Scientist: The target is a YfiR family protein from Halochromatium, possibly a single domain of it. The site spans helices, strands and loops, mixing hydrophobic side chains with polar and charged ones.

The target sequence is: MLGALEGLQQRQSADGQLLVVVAHQGSNDAVKQVVSTLEEINQVQGMPLDVKVLPLDDLQTYRGPALSGIFIASVEIEPESLRQLSVVHGVLVFSPFAGHVQAGAVAGIHVTDRILPAINLAQARRAGVRFKAFFLRVAHHAE

The starting design, a 63-residue minibinder, is: MSRSAEEILKELMKEVSKEDDEKSAIAKMLIAGMSLELAHKSDEKEMKELLKKLQESIKEIMS

Backbone model:
Amino acid sequence: MLGALEGLQQRQSADGQLLVVVAHQGSNDAVKQVVSTLEEINQVQGMPLDVKVLPLDDLQTYRGPALSGIFIASVEIEPESLRQLSVVHGVLVFSPFAGHVQAGAVAGIHVTDRILPAINLAQARRAGVRFKAFFLRVAHHAE
Amino acid sequence: MSRSAEEILKELMKEVSKEDDEKSAIAKMLIAGMSLELAHKSDEKEMKELLKKLQESIKEIMS
Repeated sequence: MLGALEGLQQRQSADGQLLVVVAHQGSNDAVKQVVSTLEEINQVQGMPLDVKVLPLDDLQTYRGPALSGIFIASVEIEPESLRQLSVVHGVLVFSPFAGHVQAGAVAGIHVTDRILPAINLAQARRAGVRFKAFFLRVAHHAE
Repeated sequence: MSRSAEEILKELMKEVSKEDDEKSAIAKMLIAGMSLELAHKSDEKEMKELLKKLQESIKEIMS
């Protein structure tokens, strides 16, 4: 997903890393799997990936280094929180959970007879997130 | 999540990580999202169907 964004290099932190926050609101089991998977990715387009875990409450008051993206690791999140996170931070908010892209995440997964990336273009525009043209042609556009 | 599903996910991640292009980035995020989705499933049949769909989708993306 980060590699599908225009201007990704401008989202690096001051030390040249892409900071991705895994946001959770309760159980830790799913967070461990997400972190393990993200750490195996290691870098995007030659930019090192730094993964941190934050509770949603801490993310709402976040004042640290600039974020490159947010990965939602909790199925139980309020739609208003999903909508606000991407706009407040101006970043991609990705959730793999059914219904979250429709509720306000910027990107997610669409599952039919295939698994495709899904995007919420209205929310992407609100957050200032732009996707490359090839990705817009591949992705399922949710409302 | 079963041990074989976890092994398949790790193999998929290693295979897509051989490349560092836009298709690989999309594939990595799908694998990450599906590992989380699979962790929430308790129905083994549903897990196997999702995993098969994921493998097919990754092959199409990387081709």

How is each change judged?

Colleague: Every structure and outcome here is a computed prediction, with no laboratory measurement behind it. Each trial changes the best binder so far, the incumbent, and is compared with it. The starting design cannot be placed reliably on the target.

Scientist: Compared with that design, does the version with p.Glu7Lys and p.Glu37Arg have improved binding?

Colleague: Yes, predicted binding improves greatly, and this becomes the incumbent. Arg37, on the binder's second helix, hydrogen-bonds to the backbone of target Pro96 and rests against target Ala98. Arginine can donate a hydrogen bond to a backbone carbonyl, which glutamate cannot. Lys7, on the first helix, makes no lasting contact, so Arg37 is the likelier contributor, though this trial does not separate them.

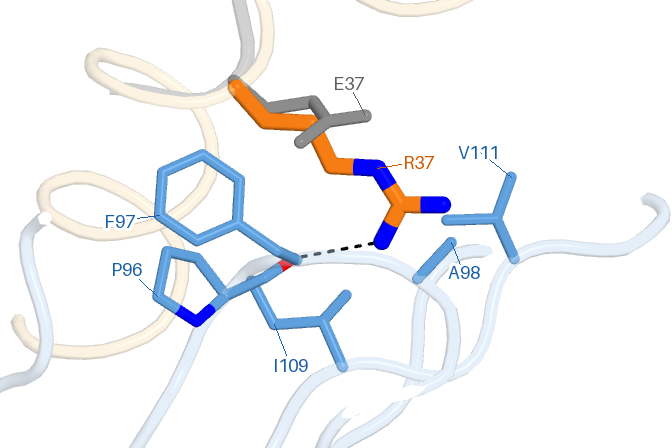
Binder change p.Glu37Arg is shown near target Pro96, Phe97 and Ala98, with the old side chain gray, the new one orange and target residues blue. Throughout, dashed lines are the polar contacts of just the one model drawn; the description keeps to bonds found in a majority of the models.

Scientist: True or false: p.Met34Gln with p.Arg37Glu would boost affinity.

Colleague: False; predicted affinity falls sharply, and the binder's placement becomes uncertain again. In the incumbent, binder Met34 lies against target Ile109 and Ile115. This pair removes both that hydrophobic side chain and the arginine's hydrogen bond, and either loss could matter.

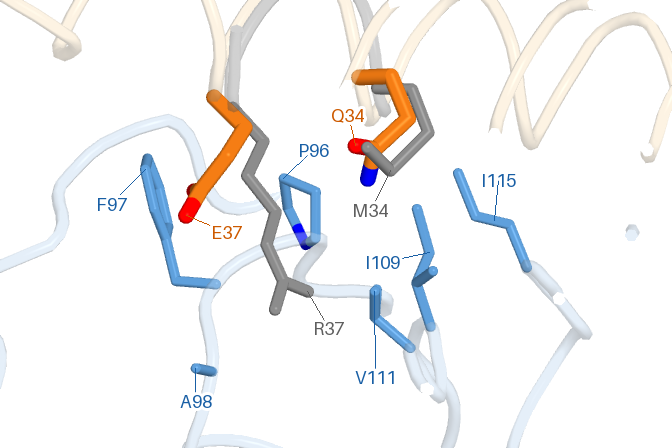
Changes p.Met34Gln and p.Arg37Glu appear with target Pro96, Ile109 and Ile115.

Scientist: Would p.Ala32Thr with p.Met34Phe make a stronger or a weaker candidate?

Colleague: Weaker, the prediction suggests. Binder Thr32 keeps alanine's contact with target Thr37 and adds Phe71, while binder Phe34 keeps target Ile115 but loses Ile109. A rigid ring may fit less well than flexible methionine, although the threonine could also be responsible.

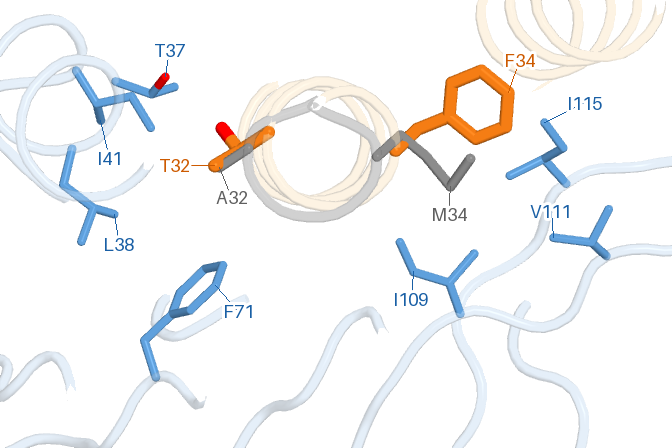
Changes p.Ala32Thr and p.Met34Phe appear with target Thr37, Phe71, Ile109 and Ile115.

Scientist: Does p.Glu22Trp cost us anything in binding?

Colleague: No cost; predicted binding roughly holds, and a tie leaves the incumbent in place. Binder Glu22 forms a salt bridge with target Lys132 and touches Phe134. Tryptophan gives up the bridge, keeps Phe134 and adds target Val138, so either the bridge matters little or the packing compensates.

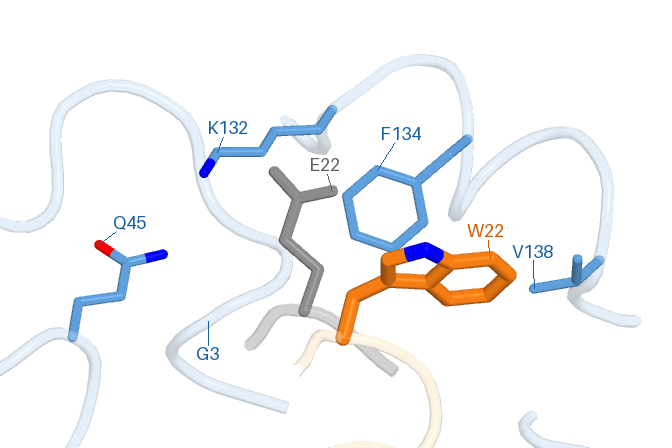
Change p.Glu22Trp appears with target Lys132, Phe134 and Val138.

Scientist: True or false: the variant with p.Ala25Glu and p.Leu30Phe binds less tightly than the incumbent.

Colleague: False; modelled binding is roughly equal. Binder Ala25 shares a backbone hydrogen bond with target Met1, whereas glutamate bonds to the backbone of Met1, Leu2 and Gly3. Binder Phe30 retains leucine's contacts with target Ile109, Leu116 and Pro117 and adds Ile115. The extra contacts bring no evident benefit, and neither change is kept.

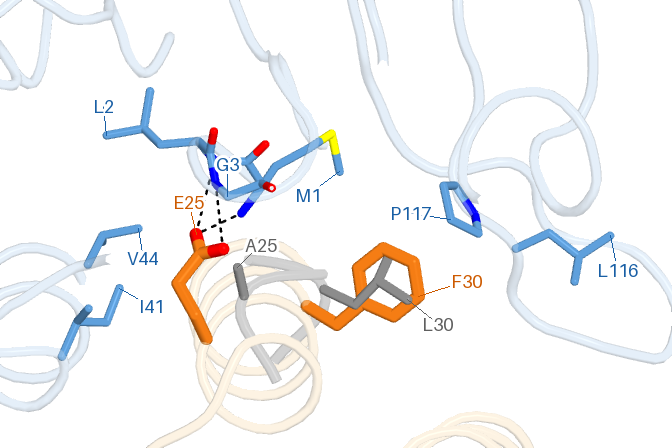
Changes p.Ala25Glu and p.Leu30Phe appear with target Met1, Leu2, Gly3, Leu116 and Pro117.

Scientist: Against the incumbent, does p.Arg37Gln improve binding?

Colleague: No, predicted binding declines. Glutamine still hydrogen-bonds to the backbone of target Pro96, but leans on that proline instead of target Ala98. The bond alone therefore seems insufficient, and arginine's reach or positive charge probably contributes.

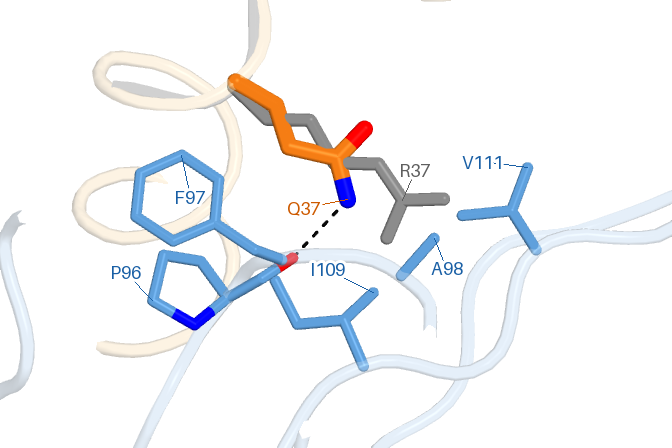
Change p.Arg37Gln appears with target Pro96, Phe97 and Ala98.

Scientist: Is the variant with p.Ser17Leu and p.Leu30Gln a stronger or a weaker candidate?

Colleague: Weaker, as modelled. Binder Leu17 reaches target Glu40 and Ile41, where serine has no stable contact. Binder Gln30, however, loses target Ile109 and Leu116, keeping only Pro117. Since phenylalanine is tolerated there, a plausible reading is that this hydrophobic patch disfavors a polar amide.

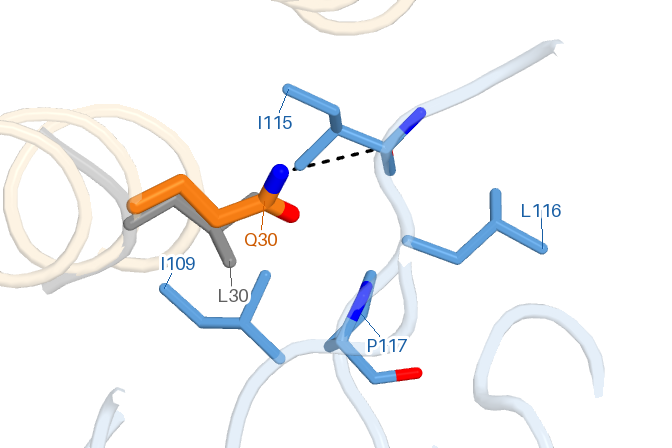
Change p.Leu30Gln appears with target Ile109, Leu116 and Pro117.

Scientist: Do p.Leu50Tyr and p.Leu54Val together cost us anything?

Colleague: Yes, some predicted binding is lost. On the binder's third helix, Leu50 only grazes target Val111 and Ile115, while tyrosine settles against Val111. Binder position 54 touches target Ile115 with either residue. The contacts do not explain the decline, though valine generally suits helices less well than leucine.

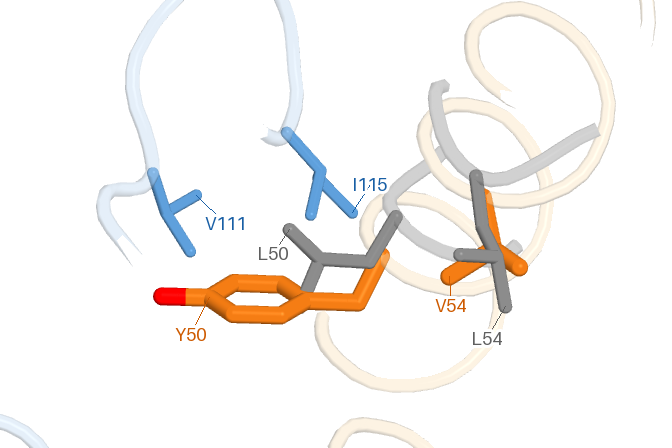
Changes p.Leu50Tyr and p.Leu54Val appear with target Val111 and Ile115.

Scientist: True or false: the p.Leu50Asn variant binds less tightly than the incumbent.

Colleague: False; computed binding is about equal, so the incumbent stays. Asparagine, like leucine, just brushes target Val111 and Ile115. This position seems peripheral enough not to need a hydrophobic side chain.

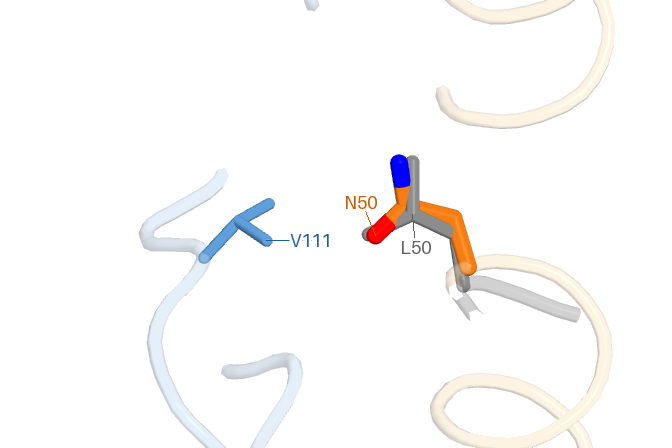
Change p.Leu50Asn appears with target Val111.

Scientist: Does the version with p.Glu22Lys and p.Gly33Glu improve on the incumbent?

Colleague: No, predicted binding declines steeply. Binder Lys22 keeps target Phe134 but loses the bridge to Lys132. Binder Gly33 sits lightly against target Phe71, Phe94, Pro96 and Ile109; glutamate presses on Phe94 and Ile109, and the binder shifts. Because losing the bridge is tolerated with tryptophan, forcing a charged side chain into this close hydrophobic spot is the likelier cause.

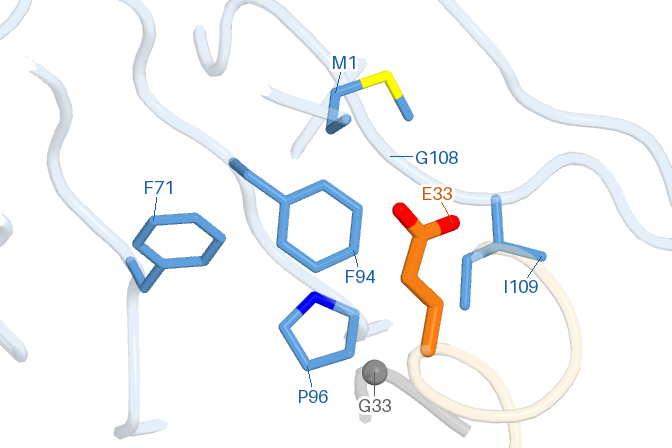
Change p.Gly33Glu appears with target Phe71, Phe94, Pro96 and Ile109.

Scientist: True or false: p.Arg37Gln with p.Glu60Trp would raise affinity.

Colleague: False; expected affinity drops a long way. Binder Gln37 again loses target Ala98, and binder Trp60 replaces a salt bridge to target Arg114 with packing against Arg114 and Leu116. The drop exceeds that of p.Arg37Gln alone, suggesting that this packing is a poor substitute for the charge pair.

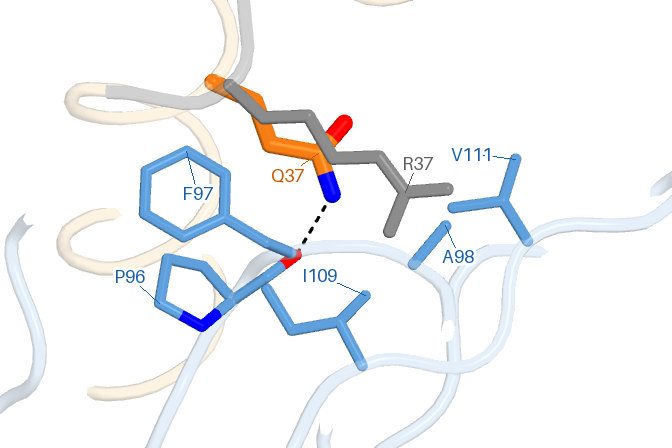
Change p.Arg37Gln appears with target Pro96, Ala98 and Ile109.

Scientist: Would p.Lys14Gln give a stronger or a weaker candidate?

Colleague: Neither; it is predicted to be about equivalent and is not kept. Neither side chain makes a persistent target contact from this first-helix position, which probably explains the indifference.

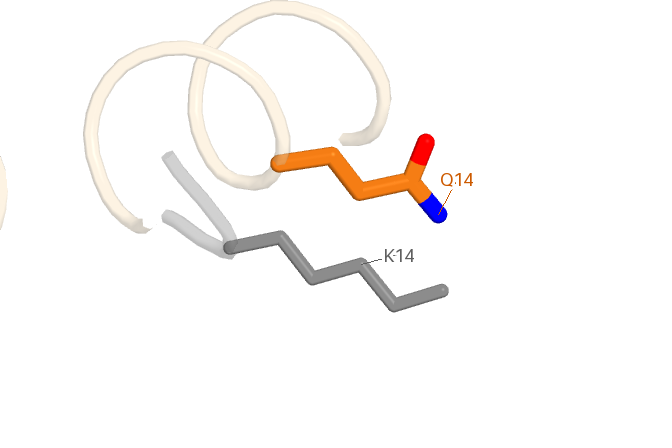
Change p.Lys14Gln appears with no target residue close enough to draw.

Scientist: Does p.Leu36Met cost us any binding?

Colleague: No, it gains predicted binding and becomes the incumbent. Binder Leu36 sits among target Ala30, Val34, Ala73, Pro96 and Phe97. Methionine keeps these and also reaches target Val31 and Phe71, so its longer, unbranched chain seems to fill the hydrophobic pocket better. Elsewhere, binder Lys10 gains a hydrogen bond to target Ser36.

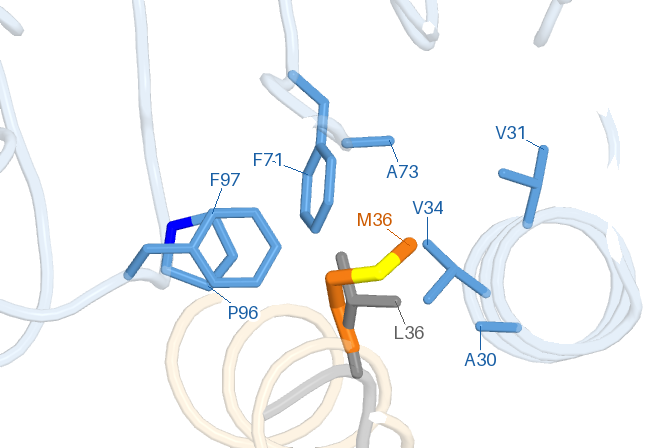
Change p.Leu36Met appears with target Val31, Val34, Phe71 and Phe97.

Scientist: True or false: p.Glu6Gln with p.Ala25Ser would boost affinity.

Colleague: False; predicted affinity stays about level, and the incumbent stands. Binder position 6 touches target Gln33 either way. Binder Ser25 keeps alanine's contacts and adds hydrogen bonds to the backbone of target Met1 and Gly3. Such bonds may do little more than replace bonds to water.

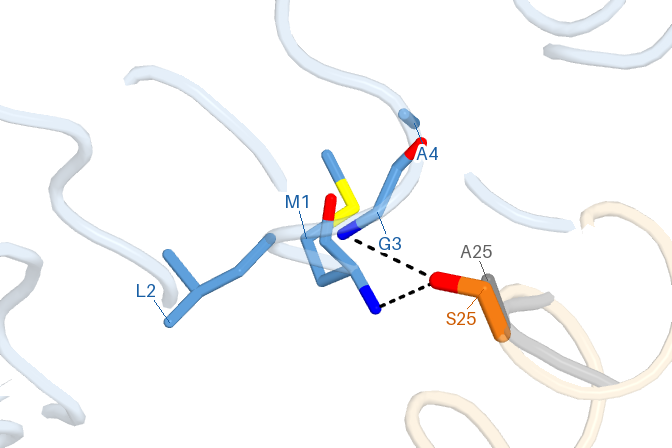
Change p.Ala25Ser appears with target Met1 and Gly3.

Scientist: Would p.Lys28Leu with p.Glu60Gln be stronger or weaker?

Colleague: Much weaker, by prediction. Binder Lys28 lies against target Ile41, a contact leucine does not maintain. Neutral Gln60 on the binder loses the salt bridge and scarcely meets target Arg114. Both trials that remove this bridge fare badly, which hints at its importance, but neither isolates it.

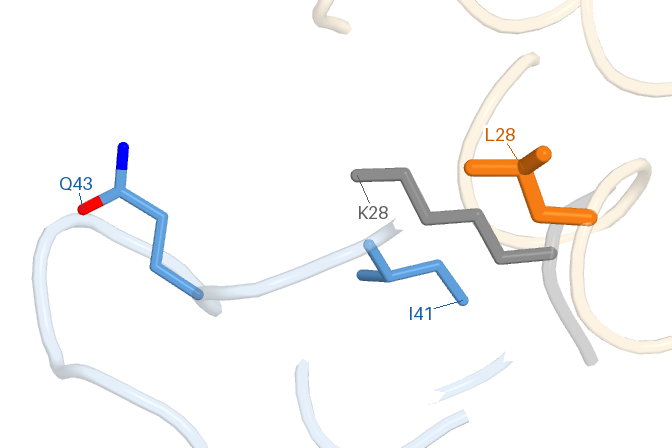
Change p.Lys28Leu appears with target Ile41 and Gln43.

Scientist: Compared with the incumbent, is binding improved by p.Glu22Arg with p.Arg37Asn?

Colleague: No, modelled binding declines. Binder Arg22 still touches target Phe134 but brings a positive charge near target Arg137. Binder Asn37, like glutamine, keeps the bond to target Pro96 and loses Ala98. Repulsion, shorter reach or both could be responsible.

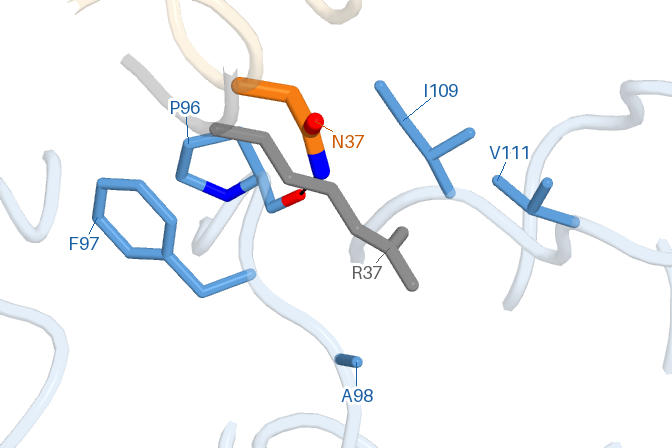
Change p.Arg37Asn appears with target Pro96, Phe97 and Ala98.

Scientist: True or false: p.Met29Trp with p.Ala32Glu would increase affinity.

Colleague: True, predicted affinity goes up, making this the incumbent. Binder Trp29 keeps methionine's contacts with target Met1, Phe94, Gly108, Pro117 and Phe135, adds Ala4 and Ala107, and hydrogen-bonds to the Gly108 backbone. Its indole offers both a broad hydrophobic face and a hydrogen-bond donor. Binder Glu32 trades alanine's contact with target Leu38 for Thr37 and Ile41, and bonds to the backbone of target Met1. Either change, or both, may supply the gain.

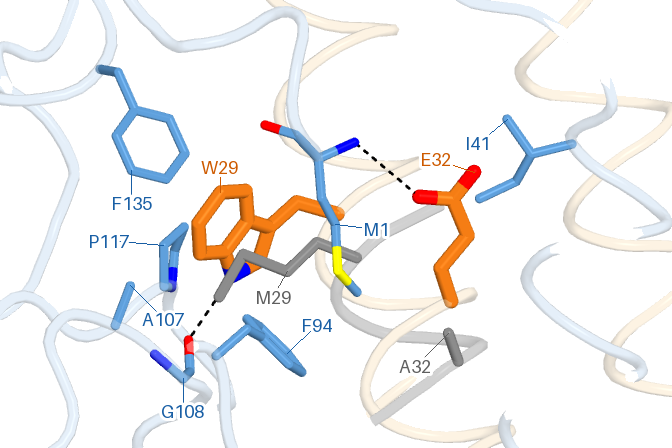
Changes p.Met29Trp and p.Ala32Glu appear with target Met1, Ile41, Phe94, Gly108 and Phe135.

Scientist: Is the p.Met34Tyr variant a stronger or a weaker candidate?

Colleague: Weaker, it seems from the prediction. Binder Met34 now only skims target Ile109 and Ile115, and tyrosine skims just Ile109. Nearby, binder Arg37 loses its packing against target Ala98 and Ile109, so the bulky ring may act by disturbing a neighbor.

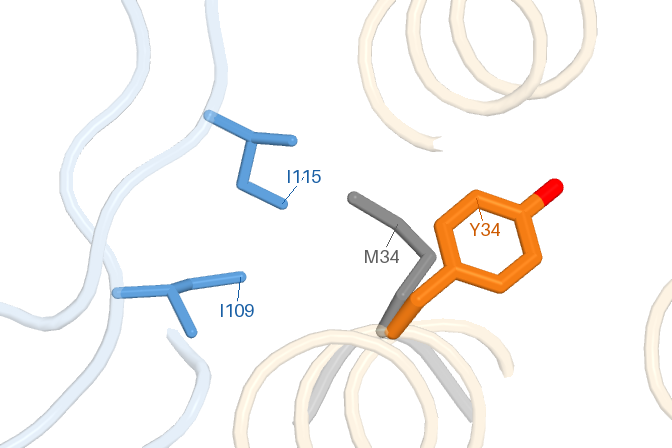
Change p.Met34Tyr appears with target Ile109 and Ile115.

Scientist: Does p.Lys14Arg cost us anything?

Colleague: No cost; computed binding is about the same, and the change is not kept. Arginine preserves the charge and, like lysine, finds no steady partner on the target.

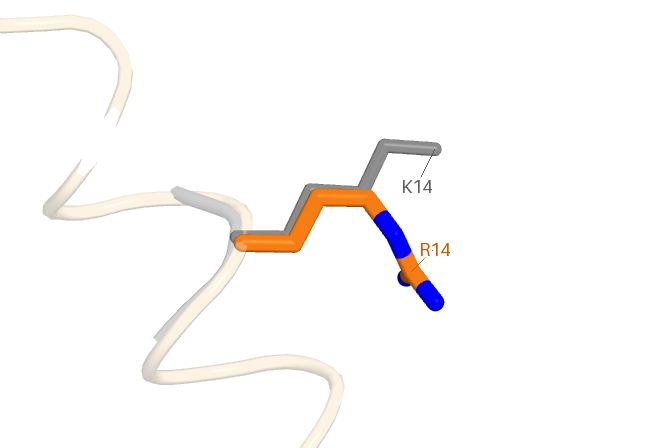
Change p.Lys14Arg appears with no target residue near enough to draw.

Scientist: Which design is best overall?

Colleague: The one carrying p.Glu7Lys, p.Met29Trp, p.Ala32Glu, p.Leu36Met and p.Glu37Arg. It is predicted to bind far better than the start, with a confidently modelled interface.

Its sequence is: MSRSAEKILKELMKEVSKEDDEKSAIAKWLIEGMSMRLAHKSDEKEMKELLKKLQESIKEIMS

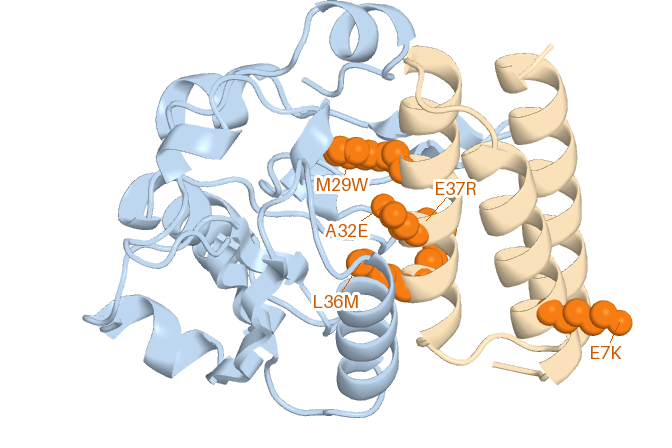
The final complex shows the target in pale blue and the binder in pale orange, with side chains that differ from the start as orange spheres.

Scientist: What does this target want from a binder?

Colleague: The predictions favor an interface carried by the binder's second helix. They favor flexible, hydrophobic Met36 in the pocket by target Val34 and Phe71, and long, positive Arg37 at the backbone of target Pro96. Binder Trp29 and Glu32 are favored as a pair, combining packing with hydrogen bonds to the target's backbone. Less directly, they support a hydrophobic residue at binder position 30 and, on the third helix, Leu54 against target Ile115 and acidic Glu60 opposite target Arg114.

They disfavor shorter amides at binder position 37 and replacing Met34 with a ring. Paired changes also caution against glutamate in place of binder Gly33, glutamine at 30 or 34, and losing Lys28 or Glu60. Binder positions 14 and 25 tolerate the substitutions tried, as do 22 with tryptophan and 50 with asparagine, but none improves predicted binding, even where contacts are added.